# Designing a minibinder against a Synechococcales N-acetyltransferase

The surface covered on this N-acetyltransferase from Synechococcales consists of an exposed β-strand and the helices on either side of it. Our binder, a 68-residue miniprotein, lays its first strand alongside the target's, pairing backbone to backbone, while its second strand and its helix reach the surrounding surface.

Target sequence: MSAELRSYYHGRWLFWLPAWPRLTLQRWLEGHGLPVGQLQQLLDENCFWARGRCAADLLRCLCGSDVVVSIWRNEQLVAIGRASSDGIYRAVLWDVVVSKDQQGKGAGRTVVERLLAAPLVHRAERIYAMTTQQQGFYERLGFRCETRQRLMLLER

Starting binder: DREYVLAFRRDFYIDPDTGTLLFEITLEFDDGNGNYVVLRQVADAEDDDAIVAALDRLYDEFKEELRR

Here is the predicted structure of the unmutated complex.
């Protein structure tokens, strides 16, 4: 963060930090051939809302996540989940996806339990997930359907 | 034939002794057979070369765990 930017936003500067280590992590992953293609395939085949996401955007998405959990079998990616968290108040689980041939075998539960156990997520006062057809799955993990707050959506 | 779970996580915090902003990278490896390993590396968050070196060390450690 440049000293000039910090000075311009006196007081507010303390609550705004650039995420420059994220960019270095992204470059490192690009150089080491992270198998983003397997992630693309997993998402394309198993969650119609996430089809067609390009490799560069997926990599940026992973680097913007505070926790990423993956399950591998015979060098194949079979399940994933990610979370964002402020480490204190709020966390959100994202993109919990299990390959069709591994569904019903506990992989989704393993992913979510490991996300919930991560320190940044565990410390959060509230942990959110959004689902279309898996409410029962999340309820068995201790989530409840929130009825006092409304989810507000802005589509671009 | 090997199944494993990876949990990759990151954090930022201030070193209380030096005031340095630190970037911490953690990789948890669990093969379900009692082999649960936590690999951790830390770097100065403002030092790109240190971050790359930390990532390289973490990756080398992970590769050794896969060979086991």
């Amino acid at each position: 963060m440049s000293a000039e930017l910090r000075s311009y936003y006196h007081g507010r500067w303390l609550f705004w930090l650039p995420a420059w280590p994220r960019l270095t992590l992204q470059r490192w992953l690009e150089g080491h051939g992270l198998p983003v293609g397997q992630l693309q395939q997993l998402l394309d085949e198993n969650c119609f809302w996430a089809r067609g996401r390009c490799a560069a955007d997926l990599l940026r998405c992973l680097c913007g996540s505070d926790v990423v959990v993956s399950i591998w079998r015979n060098e194949q990616l079979v399940a994933i989940g990610r979370a964002s968290s402020d480490g204190i108040y709020r966390a959100v689980l994202w993109d919990v996806v299990v390959s069709k041939d591994q569904q019903g075998k506990g992989a989704g539960r393993t992913v979510v339990e490991r996300l919930l156990a991560a320190p940044l997520v565990h410390r959060a006062e509230r942990i959110y997930a959004m689902t279309t057809q898996q409410q029962g799955f999340y309820e068995r993990l201790g989530f409840r359907c929130e009825t006092r707050q409304r989810l507000m959506l802005l589509e671009r | 034939d090997r199944e494993y779970v990876l949990a990759f996580r990151r954090d930022f915090y201030i070193d209380p002794d030096t005031g340095t902003l630190l970037f911490e990278i953690t990789l948890e490896f669990d093969d379900g057979n009692g082999n649960y390993v936590v690999l951790r590396q830390v770097a100065d968050a403002e030092d790109d070369d240190a971050i790359v070196a930390a990532l390289d060390r973490l990756y080398d450690e992970f590769k050794e765990e896969l060979r086991r």

All structures and outcomes here are model predictions, and experiments might show something different. Each step applies one or more binder mutations to the incumbent, the best design so far.

## 1. L21I

The model says L21I leaves the interface with the target intact. Binder position 21 lies in the second strand and makes no lasting target contact as either leucine or isoleucine, so the swap has little to disturb. The starting design remains the incumbent.

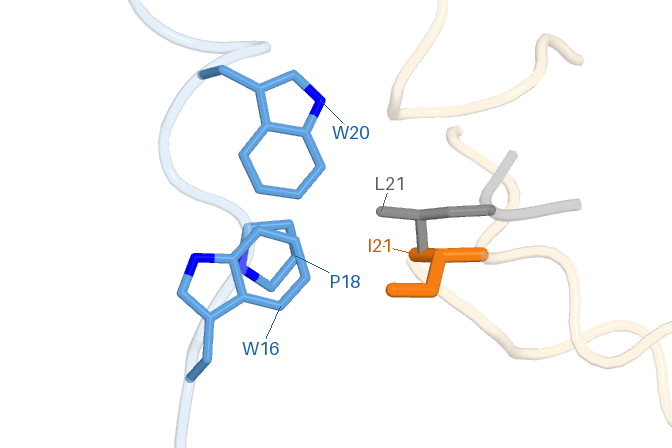
L21I is shown with target Trp16, Pro18 and Trp20, with the old side chain gray, the new one orange and target residues blue. Only one of the repeated predictions is pictured each time, with dashes for its possible hydrogen bonds; the text counts only contacts that most of the models share.

## 2. L6I/L21P

Per the model, binding after L6I/L21P moves downward. In the first strand, binder Ile6 keeps leucine's backbone pairing with target Ser70 and its contact with target Trp72. Binder Pro21 makes no stable target contact, but binder Asp48 loses its hydrogen bond to target Thr24. Proline lacks a backbone NH and may distort the second strand, although neither mutation is tested alone. Both are dropped.

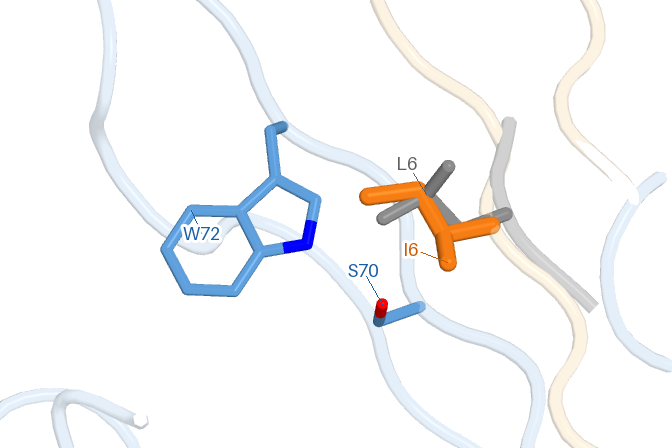
L6I is shown with target Ser70 and Trp72.

## 3. R9T

For the binder carrying R9T, predicted association with the target is on par with the incumbent. Binder Arg9, in the first strand, rests against target Val67 and Pro119, whereas the shorter threonine meets target Leu120. One nonpolar contact patch apparently substitutes for another. The incumbent stands.

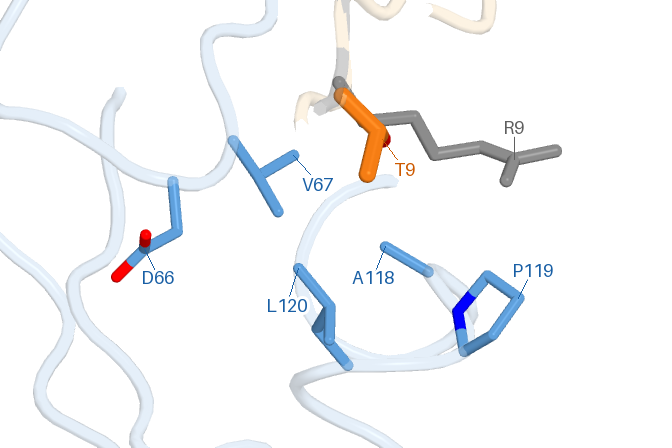
R9T is shown with target Val67, Pro119 and Leu120.

## 4. V5N/A7W

The predicted consequence of V5N/A7W is greatly weakened binding. The model cannot place this variant reliably, so we reason from the incumbent. There, binder Val5 lies against target Ile71 and Arg114, and binder Ala7 grazes target Val68, Val69 and Arg114. Asparagine may suit the nonpolar site poorly, tryptophan may crowd the paired strands, or both. The pair is discarded.

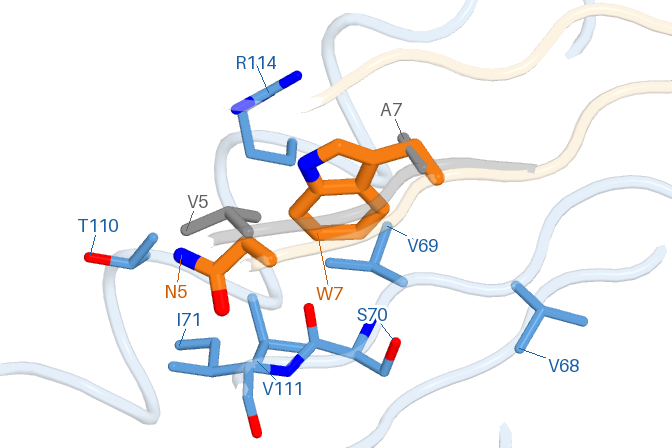
V5N/A7W is laid onto the earlier design's pose, with target Val69, Ile71 and Arg114.

## 5. V5I

The model says V5I preserves the interface. Binder Ile5 still touches target Arg114 but gives up valine's contact with target Ile71. Both side chains are nonpolar and β-branched, which suits a strand, and the extra carbon brings no evident gain. Valine stays.

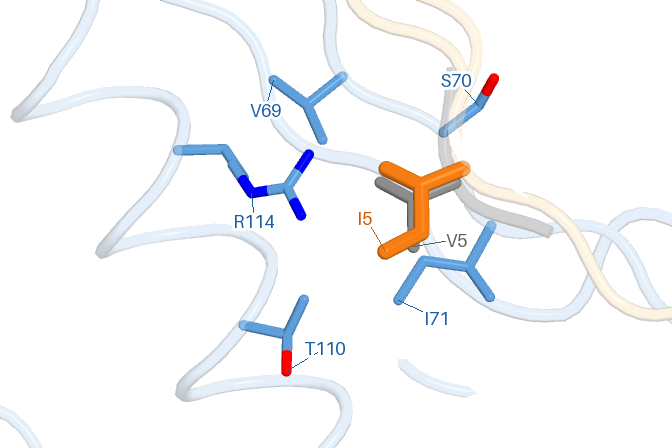
V5I is shown with target Ile71, Thr110 and Arg114.

## 6. F23L/D30E

Per the model, F23L/D30E lowers binding relative to the incumbent. Both positions are in the binder's second strand. Binder Leu23 still meets target Pro21, and binder Glu30 keeps the salt bridge to target Arg114, so the contacts do not explain the decline. Neither mutation is kept.

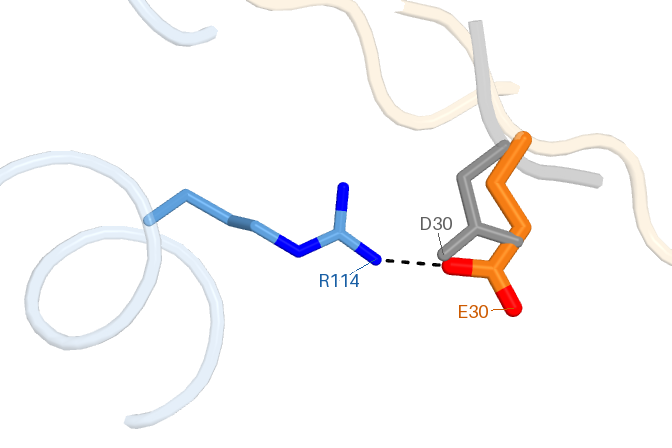
D30E is shown with target Arg114.

## 7. Y4E/R9L

With Y4E/R9L, predicted association is strongly disfavored, and no dependable bound arrangement emerges. In the incumbent, binder Tyr4 pairs its backbone with target Trp72 and rests its ring against that residue, while binder Arg9 touches target Val67 and Pro119. Because position 9 tolerates threonine, suspicion falls on trading the aromatic ring for a charge, but leucine may also contribute. The incumbent is unchanged.

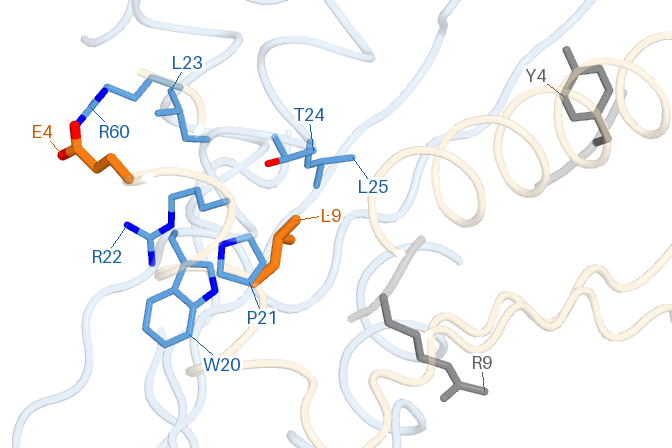
Y4E/R9L is laid onto the earlier design's pose, with target Trp20, Pro21, Arg22 and Leu25.

## 8. L6Q

The modelled consequence of L6Q is preserved binding. Binder Gln6 retains the backbone pairing with target Ser70 but loses the contact with target Trp72. Elsewhere, binder Arg9 reaches target Ala118 and binder Tyr36 reaches target Arg114, while binder Asp30 loses its salt bridge to that arginine. These changes may offset one another. Leucine stays.

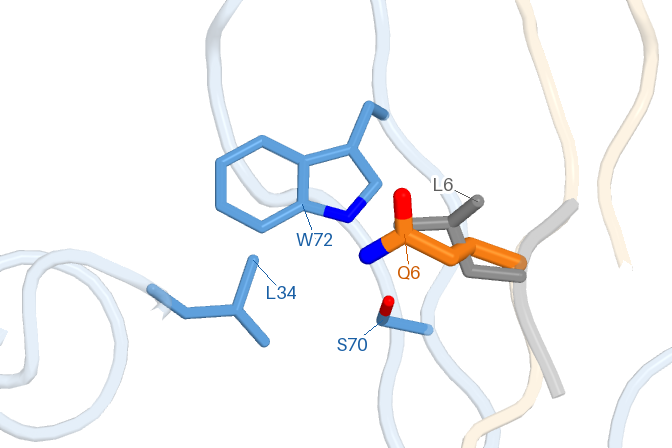
L6Q is shown with target Leu34, Ser70 and Trp72.

## 9. E28K/A45S

The model says E28K/A45S severely weakens the interface, and it finds no trustworthy placement for the variant. In the incumbent, binder Glu28 forms a salt bridge from the second strand to target Arg114, while binder Ala45, in a loop, only brushes target Pro21. Putting lysine beside arginine replaces attraction with repulsion, the likelier cause, though the mutations are not separated. Both are dropped.

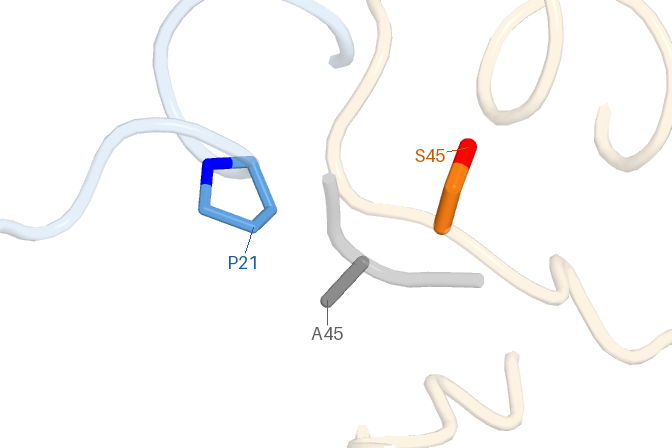
A45S is laid onto the earlier design's pose, with target Pro21.

## 10. F12V/F23I/D56I

Per the model, binding after F12V/F23I/D56I declines. Binder Phe12 and Phe23 both rest on target Pro21, but their replacements leave it, with binder Val12 meeting target Leu17 instead. In the binder's helix, Ile56 cannot make aspartate's hydrogen bond to target Trp28.

The binder also shifts. Its first strand gains contacts with target Ser70, Trp28 and Ala118 but leaves target Ile71, and binder Asp48 and Ile51 lose target Thr24. Weaker anchoring of the helix is a plausible reading, without any one mutation being singled out. The incumbent stands.

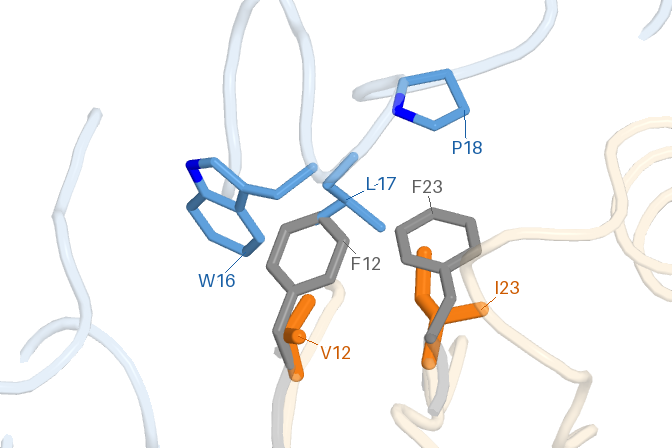
F12V/F23I is shown with target Trp16, Leu17 and Pro18, with the old binder laid onto the new pose.

## 11. A7V

For the binder carrying A7V, predicted association is favored over the incumbent. Where binder Ala7 only skims the surface, valine sits against target Val69 and Arg114. Its additional methyl groups probably fill a small gap, and valine is well suited to strands. Compared with the tryptophan tried in step 4, this is a modest increase in size. The variant becomes the incumbent.

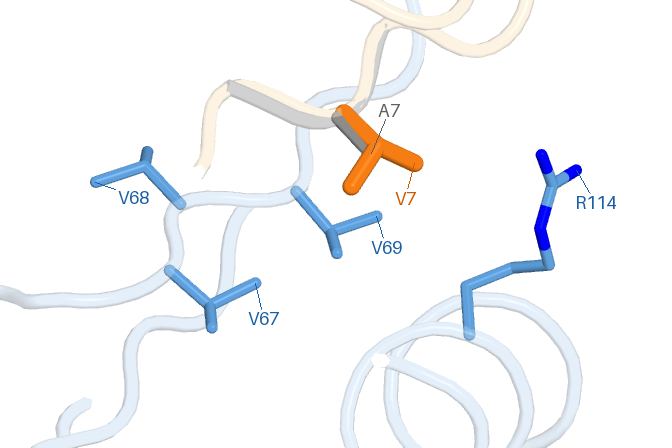
A7V is shown with target Val68, Val69 and Arg114.

## 12. R2K/F8Y

The predicted consequence of R2K/F8Y is essentially unchanged binding. Binder position 2, in a loop, holds target Asn74 through its backbone, which lysine does equally well. Binder Tyr8 keeps phenylalanine's contact with target Leu25 and backbone pairing with target Val68, and adds packing against that valine. Binder Glu46 loses contact with target Trp20. Neither mutation is carried forward.

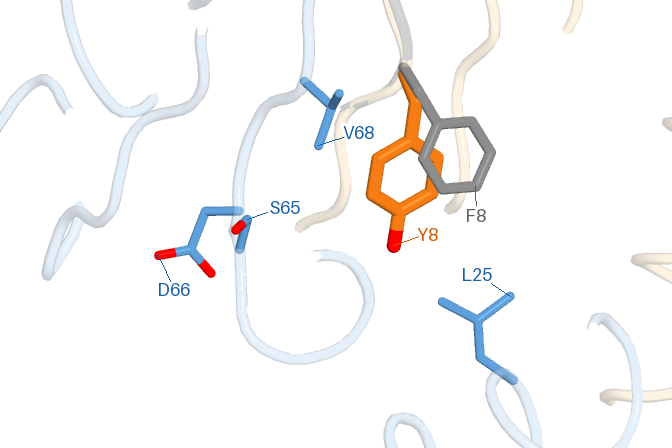
F8Y is shown with target Leu25 and Val68.

## 13. R10Q/D48E

The model says R10Q/D48E strengthens the interface. In the first strand, binder Gln10 gives up arginine's salt bridge to target Asp66 and hydrogen bond to target Gly64. It keeps hydrogen bonds to the backbone of target Cys63, Ser65 and Asp66, and now touches and hydrogen-bonds to target Arg22. A neutral amide may be more comfortable beside that positive charge.

In the helix, binder Glu48 keeps the salt bridge to target Arg27 and trades a hydrogen bond to target Thr24 for packing against target Trp20 and Thr24. Binder Arg9 gains target Ala118, while binder Asp11 loses a salt bridge to target Arg123. The credit belongs to the pair, and both enter the incumbent.

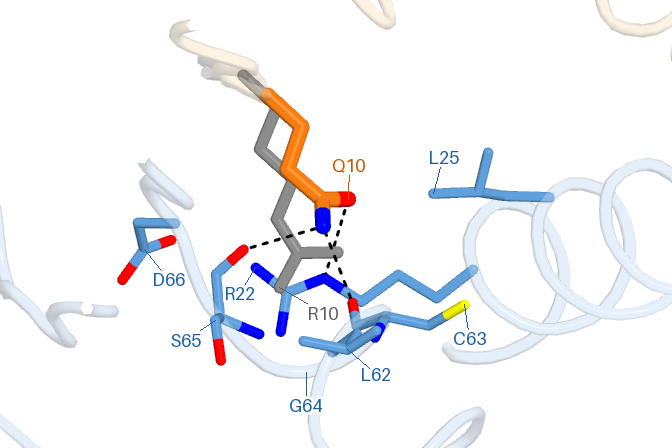
R10Q is shown with target Arg22, Cys63, Ser65 and Asp66.

## 14. Y4H/F8W/E46R

Per the model, Y4H/F8W/E46R moves binding downward. Binder His4 retains backbone pairing with target Trp72 but loses tyrosine's packing there and its hydrogen bond to target Glu75. Binder Trp8 keeps phenylalanine's contacts, and binder Arg46 touches target Leu17 from a loop position previously only marginal to the interface. Binder Val5 gains target Thr110, while binder Gln10 loses target Arg22. The losses at positions 4 and 10 could explain the result, but no mutation is isolated. All are dropped.

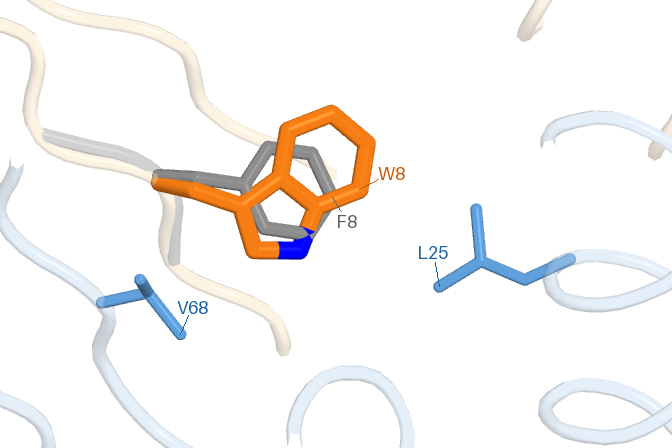
F8W is shown with target Leu25 and Val68.

## 15. Q10F

With Q10F, predicted association is disfavored relative to the incumbent. Binder Phe10 keeps the backbone pairing with target Asp66 and reaches target Leu25, but its ring cannot hydrogen-bond to target Arg22, Cys63 or Ser65. Binder Asp11 regains its salt bridge to target Arg123, while binder Arg9 leaves target Ala118. This single mutation suggests that polar contacts are worth more here than nonpolar bulk. Glutamine stays.

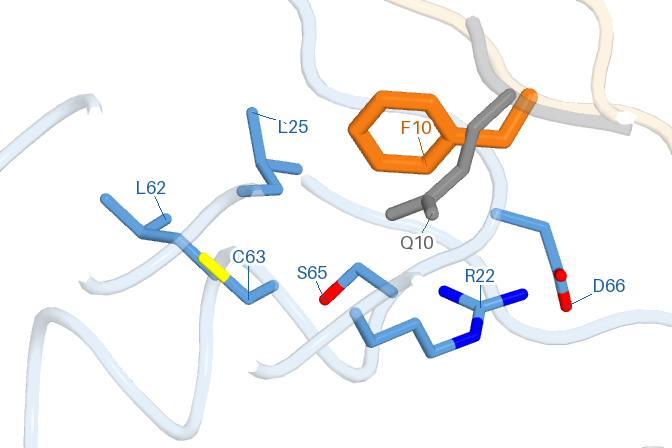
Q10F is shown with target Arg22, Leu25, Cys63, Ser65 and Asp66.

## 16. R9T/F12T/F23Y

The modelled consequence of R9T/F12T/F23Y is strengthened binding. Binder Thr9 meets target Leu120 in place of target Ala118 and Pro119. Binder Thr12 largely withdraws from target Pro21, while binder Tyr23 keeps an aromatic ring against it. Binder Gln10 loses its hydrogen bond to target Arg22 and its packing against target Asp66.

These contacts offer no clear explanation for the gain. R9T alone makes little difference in step 3, but that is a different background, so we cannot apportion credit. All of these mutations join the incumbent.

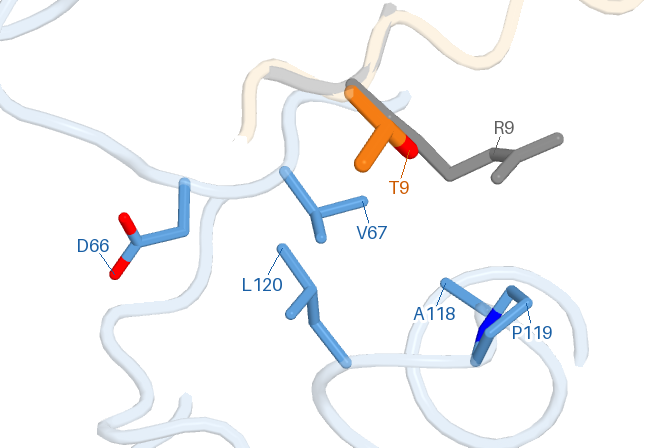
R9T is shown with target Ala118, Pro119 and Leu120.

## 17. D17A

The model says D17A leaves the interface as it is. Binder position 17 sits in a loop and has no persistent target contact before or after, so removing its charge seems immaterial. Aspartate stays.

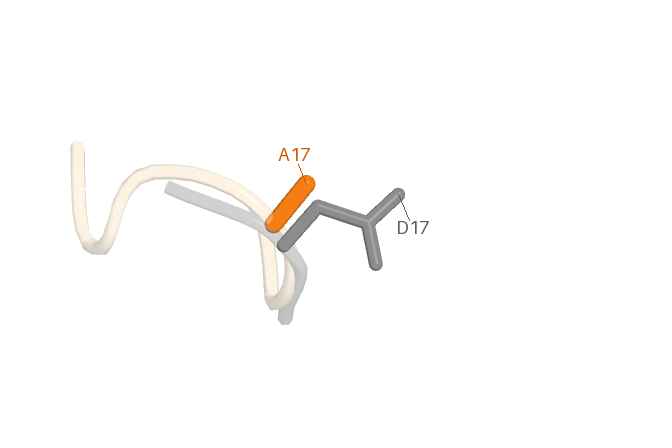
D17A is shown, with no target residue near enough to be drawn.

## 18. L21I

Per the model, binding after L21I moves neither up nor down. Binder Ile21 now brushes target His10, where leucine has no lasting contact, but so light a touch apparently adds little. As in step 1, leucine stays.

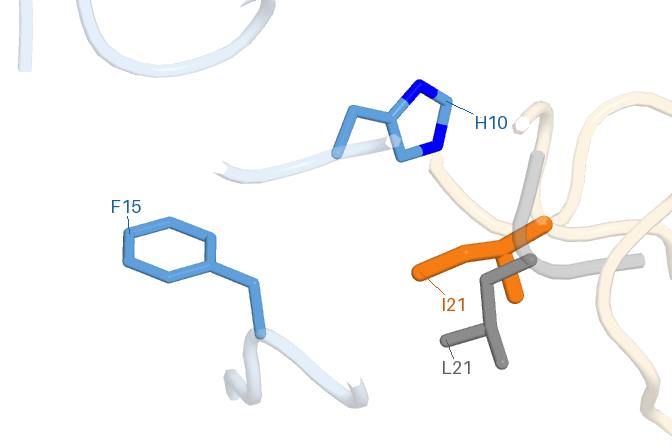
L21I is shown with target His10 and Phe15.

## What the predictions favor

The best design is the incumbent from step 16, carrying A7V/R9T/R10Q/F12T/F23Y/D48E. It is predicted to bind far better than the starting design, with a confidently modelled interface.

Final binder: DREYVLVFTQDTYIDPDTGTLLYEITLEFDDGNGNYVVLRQVADAEDEDAIVAALDRLYDEFKEELRR

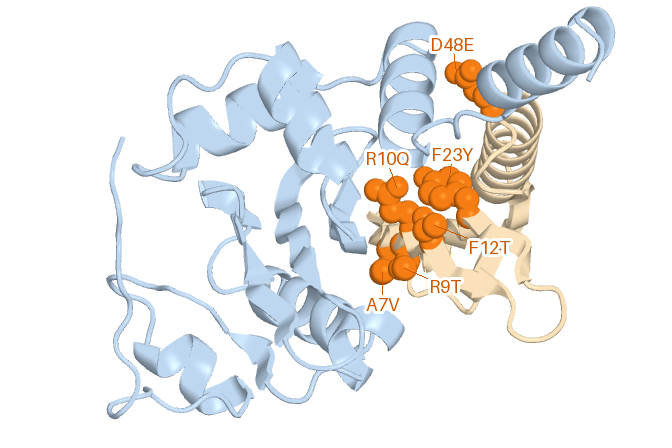
The final complex is shown with the target pale blue, the binder pale orange and the side chains that differ from the start as orange spheres.

The predictions favor a binder strand whose positions 4, 6, 8 and 10 pair with the backbone of target Trp72, Ser70, Val68 and Asp66. Along it, they favor tyrosine at 4 against target Trp72, compact nonpolar side chains at 5 and 7 near target Ile71, Val69 and Arg114, and phenylalanine or tyrosine at 8 against target Leu25. Position 10 does best with a polar side chain, such as glutamine, that can hydrogen-bond to the backbone of target Cys63 and Ser65. Binder positions 2, 6, 9 and 17 accept some variation.

Beyond that strand, the favored design keeps an aromatic residue at 23 on target Pro21 and acidic residues at 28 and 30 near target Arg114. Its helix presents Glu48 to target Arg27, Asp56 to target Trp28, and Ile51, Leu55 and Tyr59 to the target surface running from Pro21 to His32.

The clearest substitution to avoid is phenylalanine at binder position 10. The combined mutations also suggest, less certainly, avoiding proline in the second strand, a positive charge at 28, a polar residue at 5, great bulk at 7 and the loss of tyrosine at 4.